Scientist: Which surface of the target does the binder cover?

Colleague: A patch of helices and loops, including the N-terminus, on a DUF3253 domain-containing protein from Gammaproteobacteria. All structures and outcomes here come from computed predictions of the interface, not from measurement.

Scientist: The target sequence is: MISKSFAEDAFAERIRECMLELLIERGPGRTICVSEAAQTLALRIGFHWHDLMRPVRTVAASLGDAGVIEALQHERVVDIRVARGPVRLRLRAMAGQRSAQG

The starting minibinder, 64 residues long, is: SFEKEFEAIKSLLEAGNLDEAMSKAKKLLEKYRKDEDLSIQVIEIFFVIENMMLERRRKEGGNQ

Each design is compared with the best so far, the template. What does Glu44Val do, in the binder's third helix?

Colleague: It comes out behind in the prediction. Neither it nor the start has a reliable placement on the target, so contacts cannot explain why.

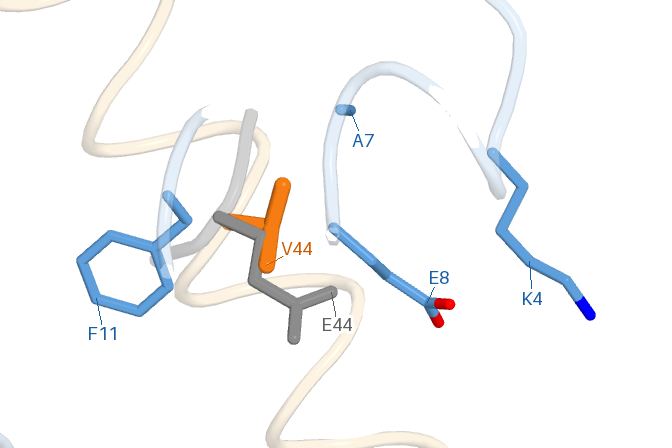
Glu44Val, with the old side chain gray, the new one orange, and target Ala7, Glu8 and Phe11 blue. Dashes in these pictures mark polar contacts in a single prediction; the text goes by what most predictions agree on, which may be fewer bonds.

Scientist: And Ile40Arg, a turn earlier?

Colleague: That also falls behind. A hydrophobic side chain becomes long and charged, but the docking remains too uncertain to interpret.

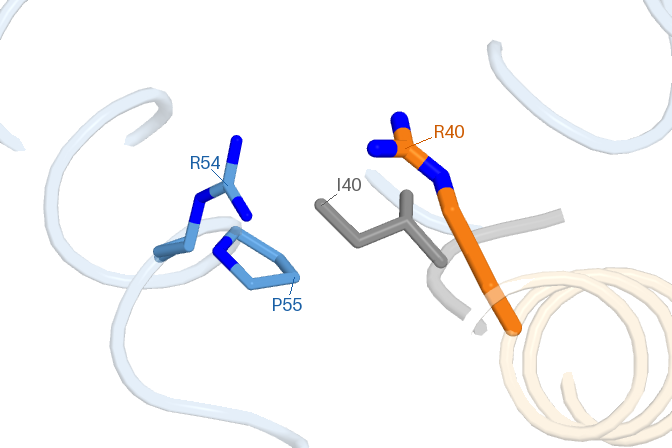
Ile40Arg with target Arg54 and Pro55.

Scientist: What about Phe47Val, in the same helix?

Colleague: It comes out far ahead and becomes the template. The binder now has a defined position, with its Val47 against target Ala10, Phe11 and Arg14. The phenyl ring is probably too bulky for that spot.

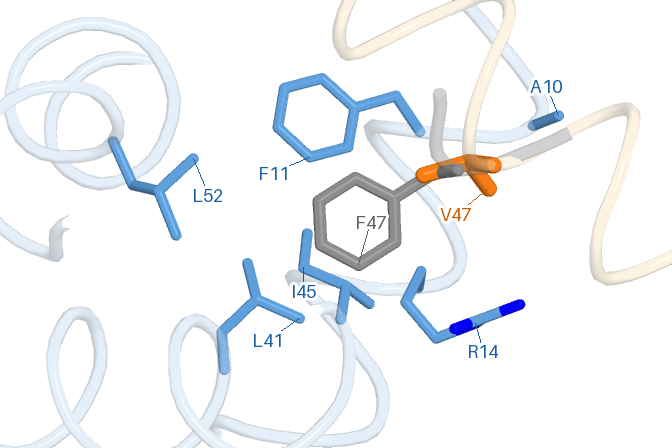
Phe47Val with target Ala10, Phe11 and Arg14.

Scientist: How does Asn51Gln fare, a turn further along?

Colleague: The prediction puts it behind. Binder Asn51 hydrogen-bonds to target Arg14, whereas glutamine, one methylene longer, finds no lasting partner. Binder Glu50 loses its salt bridge to that arginine, and binder Val47 leaves target Ala10. New packing at the target's N-terminus apparently cannot compensate.

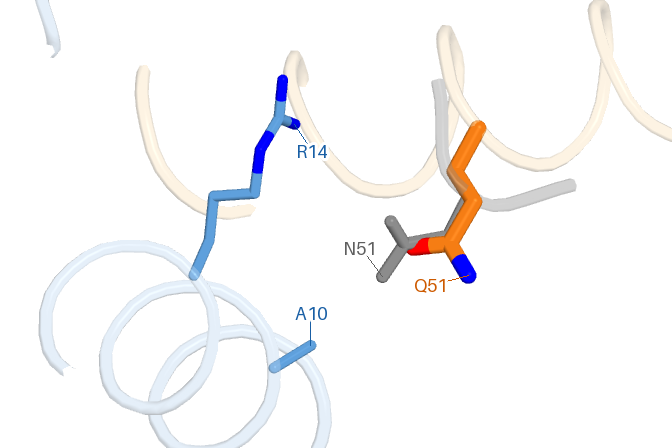
Asn51Gln with target Ala10 and Arg14.

Scientist: And Glu44Ile together with Val47Tyr?

Colleague: The pair lands far behind, with no dependable docking. In the template, Glu44 lies against target Ala7, Glu8 and Phe11, despite the neighboring like charge. Isoleucine would remove that repulsion, while tyrosine restores a ring at binder position 47. Crowding is plausible, but the mutations' effects cannot be separated.

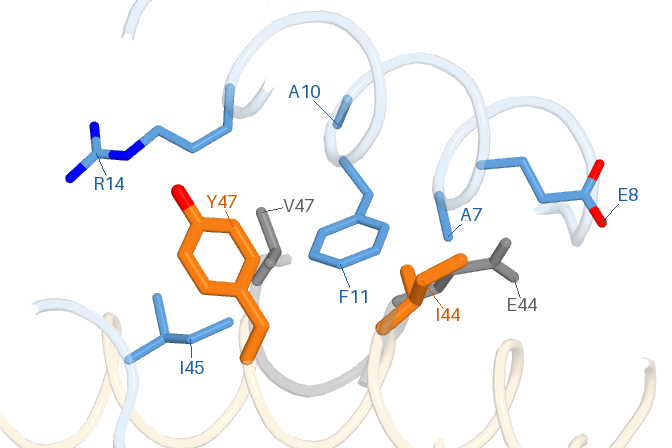
Glu44Ile and Val47Tyr with target Glu8, Ala10, Phe11 and Arg14.

Scientist: What does Phe46Met do, also in the third helix?

Colleague: It comes out ahead and is carried forward. Phenylalanine rests on target Ile45 and Phe47, while methionine only grazes that isoleucine. Elsewhere, binder Leu13 gains contact with target Ile2. A flexible hydrophobic chain may let the whole binder settle better.

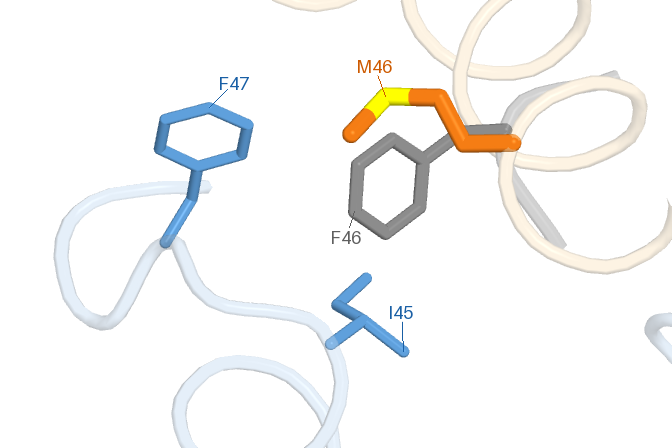
Phe46Met with target Ile45 and Phe47.

Scientist: And Asn51Tyr?

Colleague: That design falls far behind. A large ring replaces the small amide that bonds to target Arg14, and the binder's placement becomes uncertain, perhaps for lack of room.

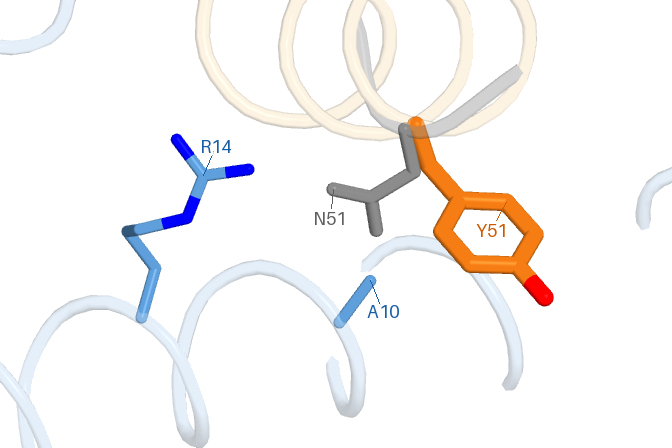
Asn51Tyr, laid onto the template's pose, with target Ala10 and Arg14.

Scientist: What about Met46Asp?

Colleague: It comes out far behind. Both side chains merely brush target Ile45, but binder Lys10 loses its hydrogen bond to the backbone of target Ile2. A charge beside a hydrophobic patch is probably costly, since it must shed water without gaining a partner.

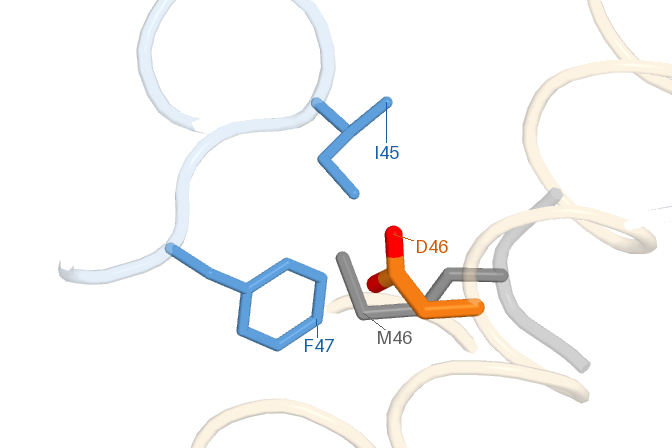
Met46Asp with target Ile45 and Phe47.

Scientist: And Met46Gln?

Colleague: This one finishes behind. Glutamine reaches target Phe47, but binder Lys10 and Ile45 both lose target Ile2, and binder Val47 loses target Arg14. The local gain seems to come at the expense of the wider fit.

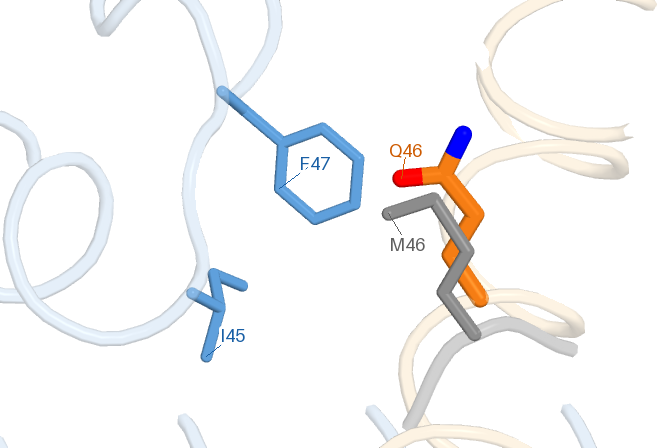
Met46Gln with target Ile45 and Phe47.

Scientist: How does Ile40Leu do?

Colleague: The prediction places it far behind. Isoleucine sits against target Pro55, and leucine keeps that contact while adding target Phe11. The contacts do not explain the result, though the different branching may matter.

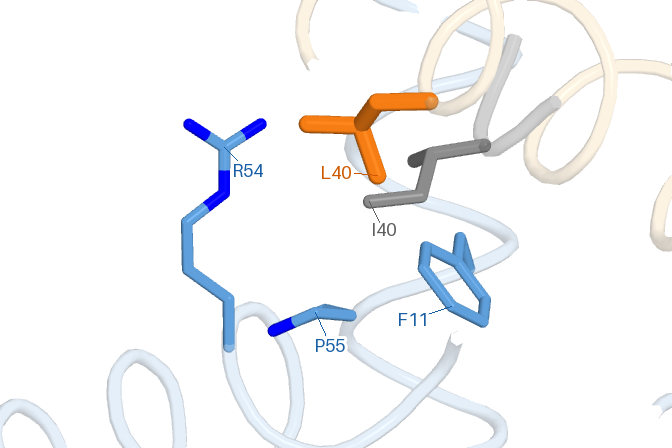
Ile40Leu with target Phe11, Arg54 and Pro55.

Scientist: What of Arg33Val, in a binder loop, with Ile43Tyr in the third helix?

Colleague: Together they come out far behind. The arginine only skims target His50, whereas valine presses against it and adds a backbone hydrogen bond. Tyrosine keeps isoleucine's contacts with target Phe11 and Leu52 and adds target Ile45. These gains leave the outcome unexplained, and neither mutation can be blamed alone.

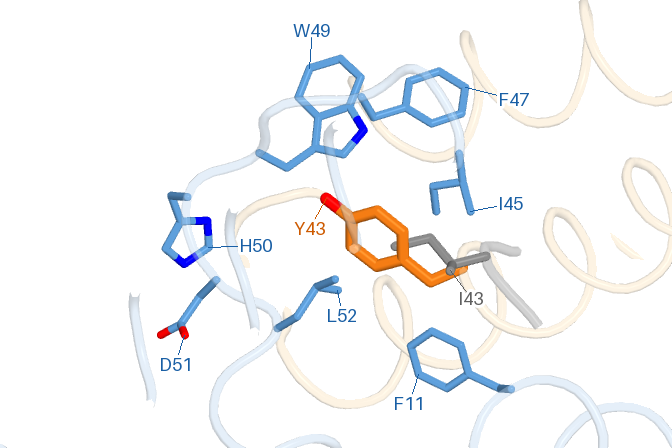
Ile43Tyr with target Phe11, Ile45 and Leu52.

Scientist: And Ser39Thr, early in the third helix?

Colleague: It ends up behind. Serine has no consistent target contact, while threonine meets target Asp51. Its extra methyl group may sit poorly beside a carboxylate.

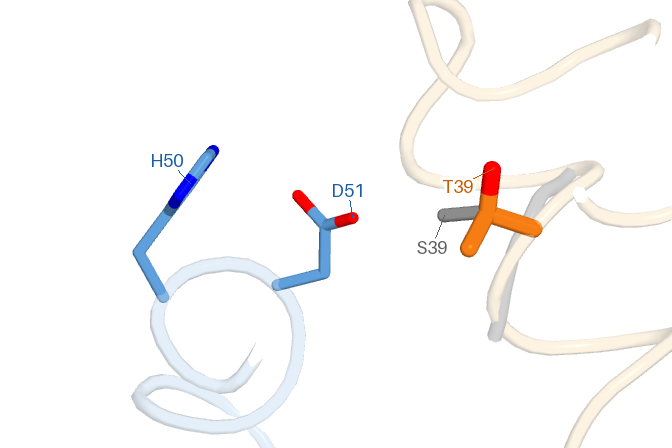
Ser39Thr with target His50 and Asp51.

Scientist: What happens with Asn51Asp?

Colleague: It drops far behind and no longer docks reliably. Aspartate might be expected to turn the hydrogen bond with target Arg14 into a salt bridge. Taken with glutamine and tyrosine, the result suggests that both asparagine's size and its neutral amide matter.

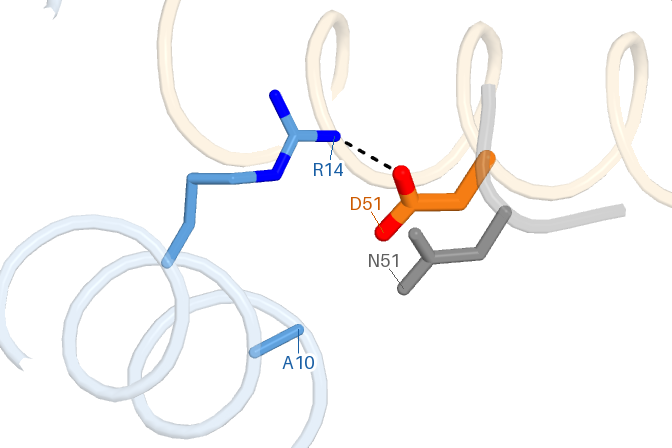
Asn51Asp with target Ala10 and Arg14.

Scientist: And Met46Ile with Asn51Gln?

Colleague: That pair is far behind in the prediction. Isoleucine meets target Phe47, while glutamine only grazes target Ala10 and Arg14, without asparagine's hydrogen bond. Binder Lys10 and Ile45 lose target Ile2, and binder Val47 loses target Ala10. Asn51Gln alone trails an earlier template, so it probably contributes.

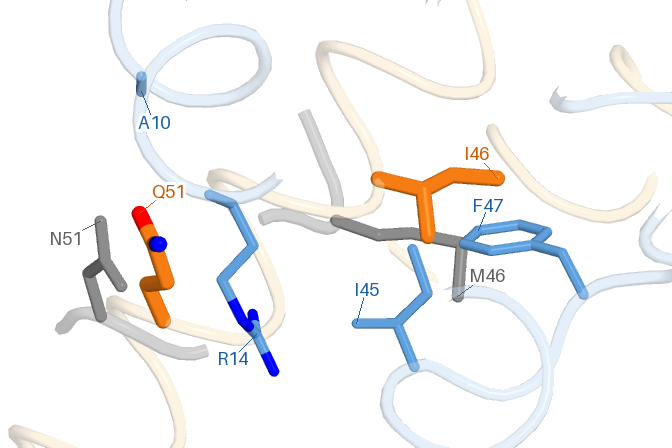
Met46Ile and Asn51Gln with target Ala10, Arg14, Ile45 and Phe47.

Scientist: How about Ile40Gln?

Colleague: It comes out far behind, with no settled position on the target. A polar amide is presumably a poor substitute for isoleucine against the nonpolar ring of target Pro55.

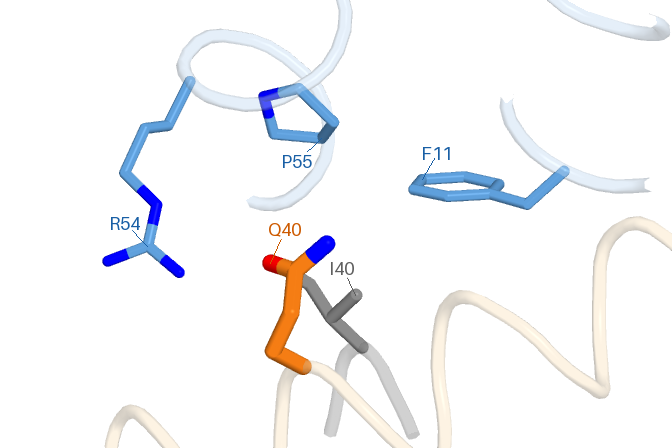
Ile40Gln with target Phe11, Arg54 and Pro55.

Scientist: And Glu50Ser, further along that helix?

Colleague: The design falls far behind. Glutamate forms a salt bridge with target Arg14, which short, neutral serine cannot replace. That loss may be why the docking becomes uncertain.

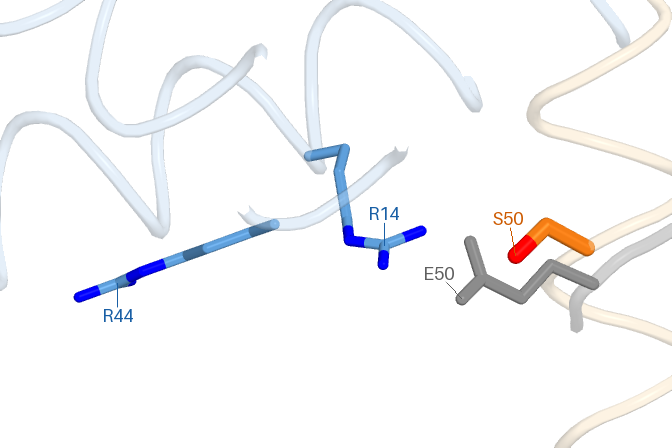
Glu50Ser with target Arg14 and Arg44.

Scientist: What about Ile43Met with Leu54Glu, both in the third helix?

Colleague: They come out far ahead, and both are kept. Methionine retains isoleucine's contacts with target Phe11 and Leu52 and also reaches target Phe47 and Asp51. Binder Leu54 has no stable partner, but the new glutamate forms a salt bridge with target Arg14, while binder Glu50 gives up its own. Binder Arg33 now packs against and hydrogen-bonds to target His48, and pairs with target Asp51. Broader packing and the new charge pairs may both help, but neither mutation is tested alone.

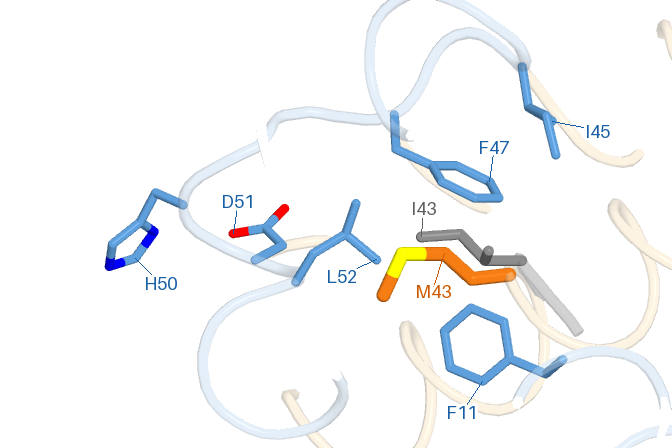
Ile43Met with target Phe11, Phe47, Asp51 and Leu52.

Scientist: Which design is best overall?

Colleague: The one carrying Ile43Met, Phe46Met, Phe47Val and Leu54Glu. It comes out far ahead of the start, with a confidently predicted interface.

Its sequence is: SFEKEFEAIKSLLEAGNLDEAMSKAKKLLEKYRKDEDLSIQVMEIMVVIENMMEERRRKEGGNQ

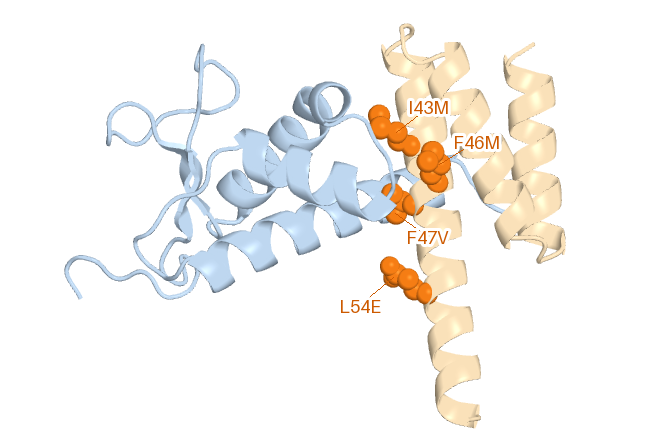
The whole final complex, with the target pale blue, the binder pale orange, and side chains that differ from the start as orange spheres.

Scientist: So what does this target want from a binder?

Colleague: The predictions favor a helix with a nonaromatic, hydrophobic core of contacts. Small binder Val47 fits against target Ala10, Phe11 and Arg14. Flexible binder Met43 and Met46 together cover target Phe11, Ile45, Phe47 and Leu52, and binder Ile40 rests on target Pro55.

Around that core they favor polar partners: binder Asn51 and a nearby glutamate for target Arg14, binder Arg33 for target His48 and Asp51, and binder Glu36 for target Arg54. In the final model, Lys10, Leu13 and Glu14 of the binder's first helix also hold the target's N-terminus, though these and binder Glu36 are never varied.

On the binder, the predictions argue against a large ring at 47, a polar or charged residue at 46, threonine at 39, and every tested replacement of Ile40 or Asn51. Even conservative mutations that add a contact can come out behind, so judge each by the fit of the whole interface.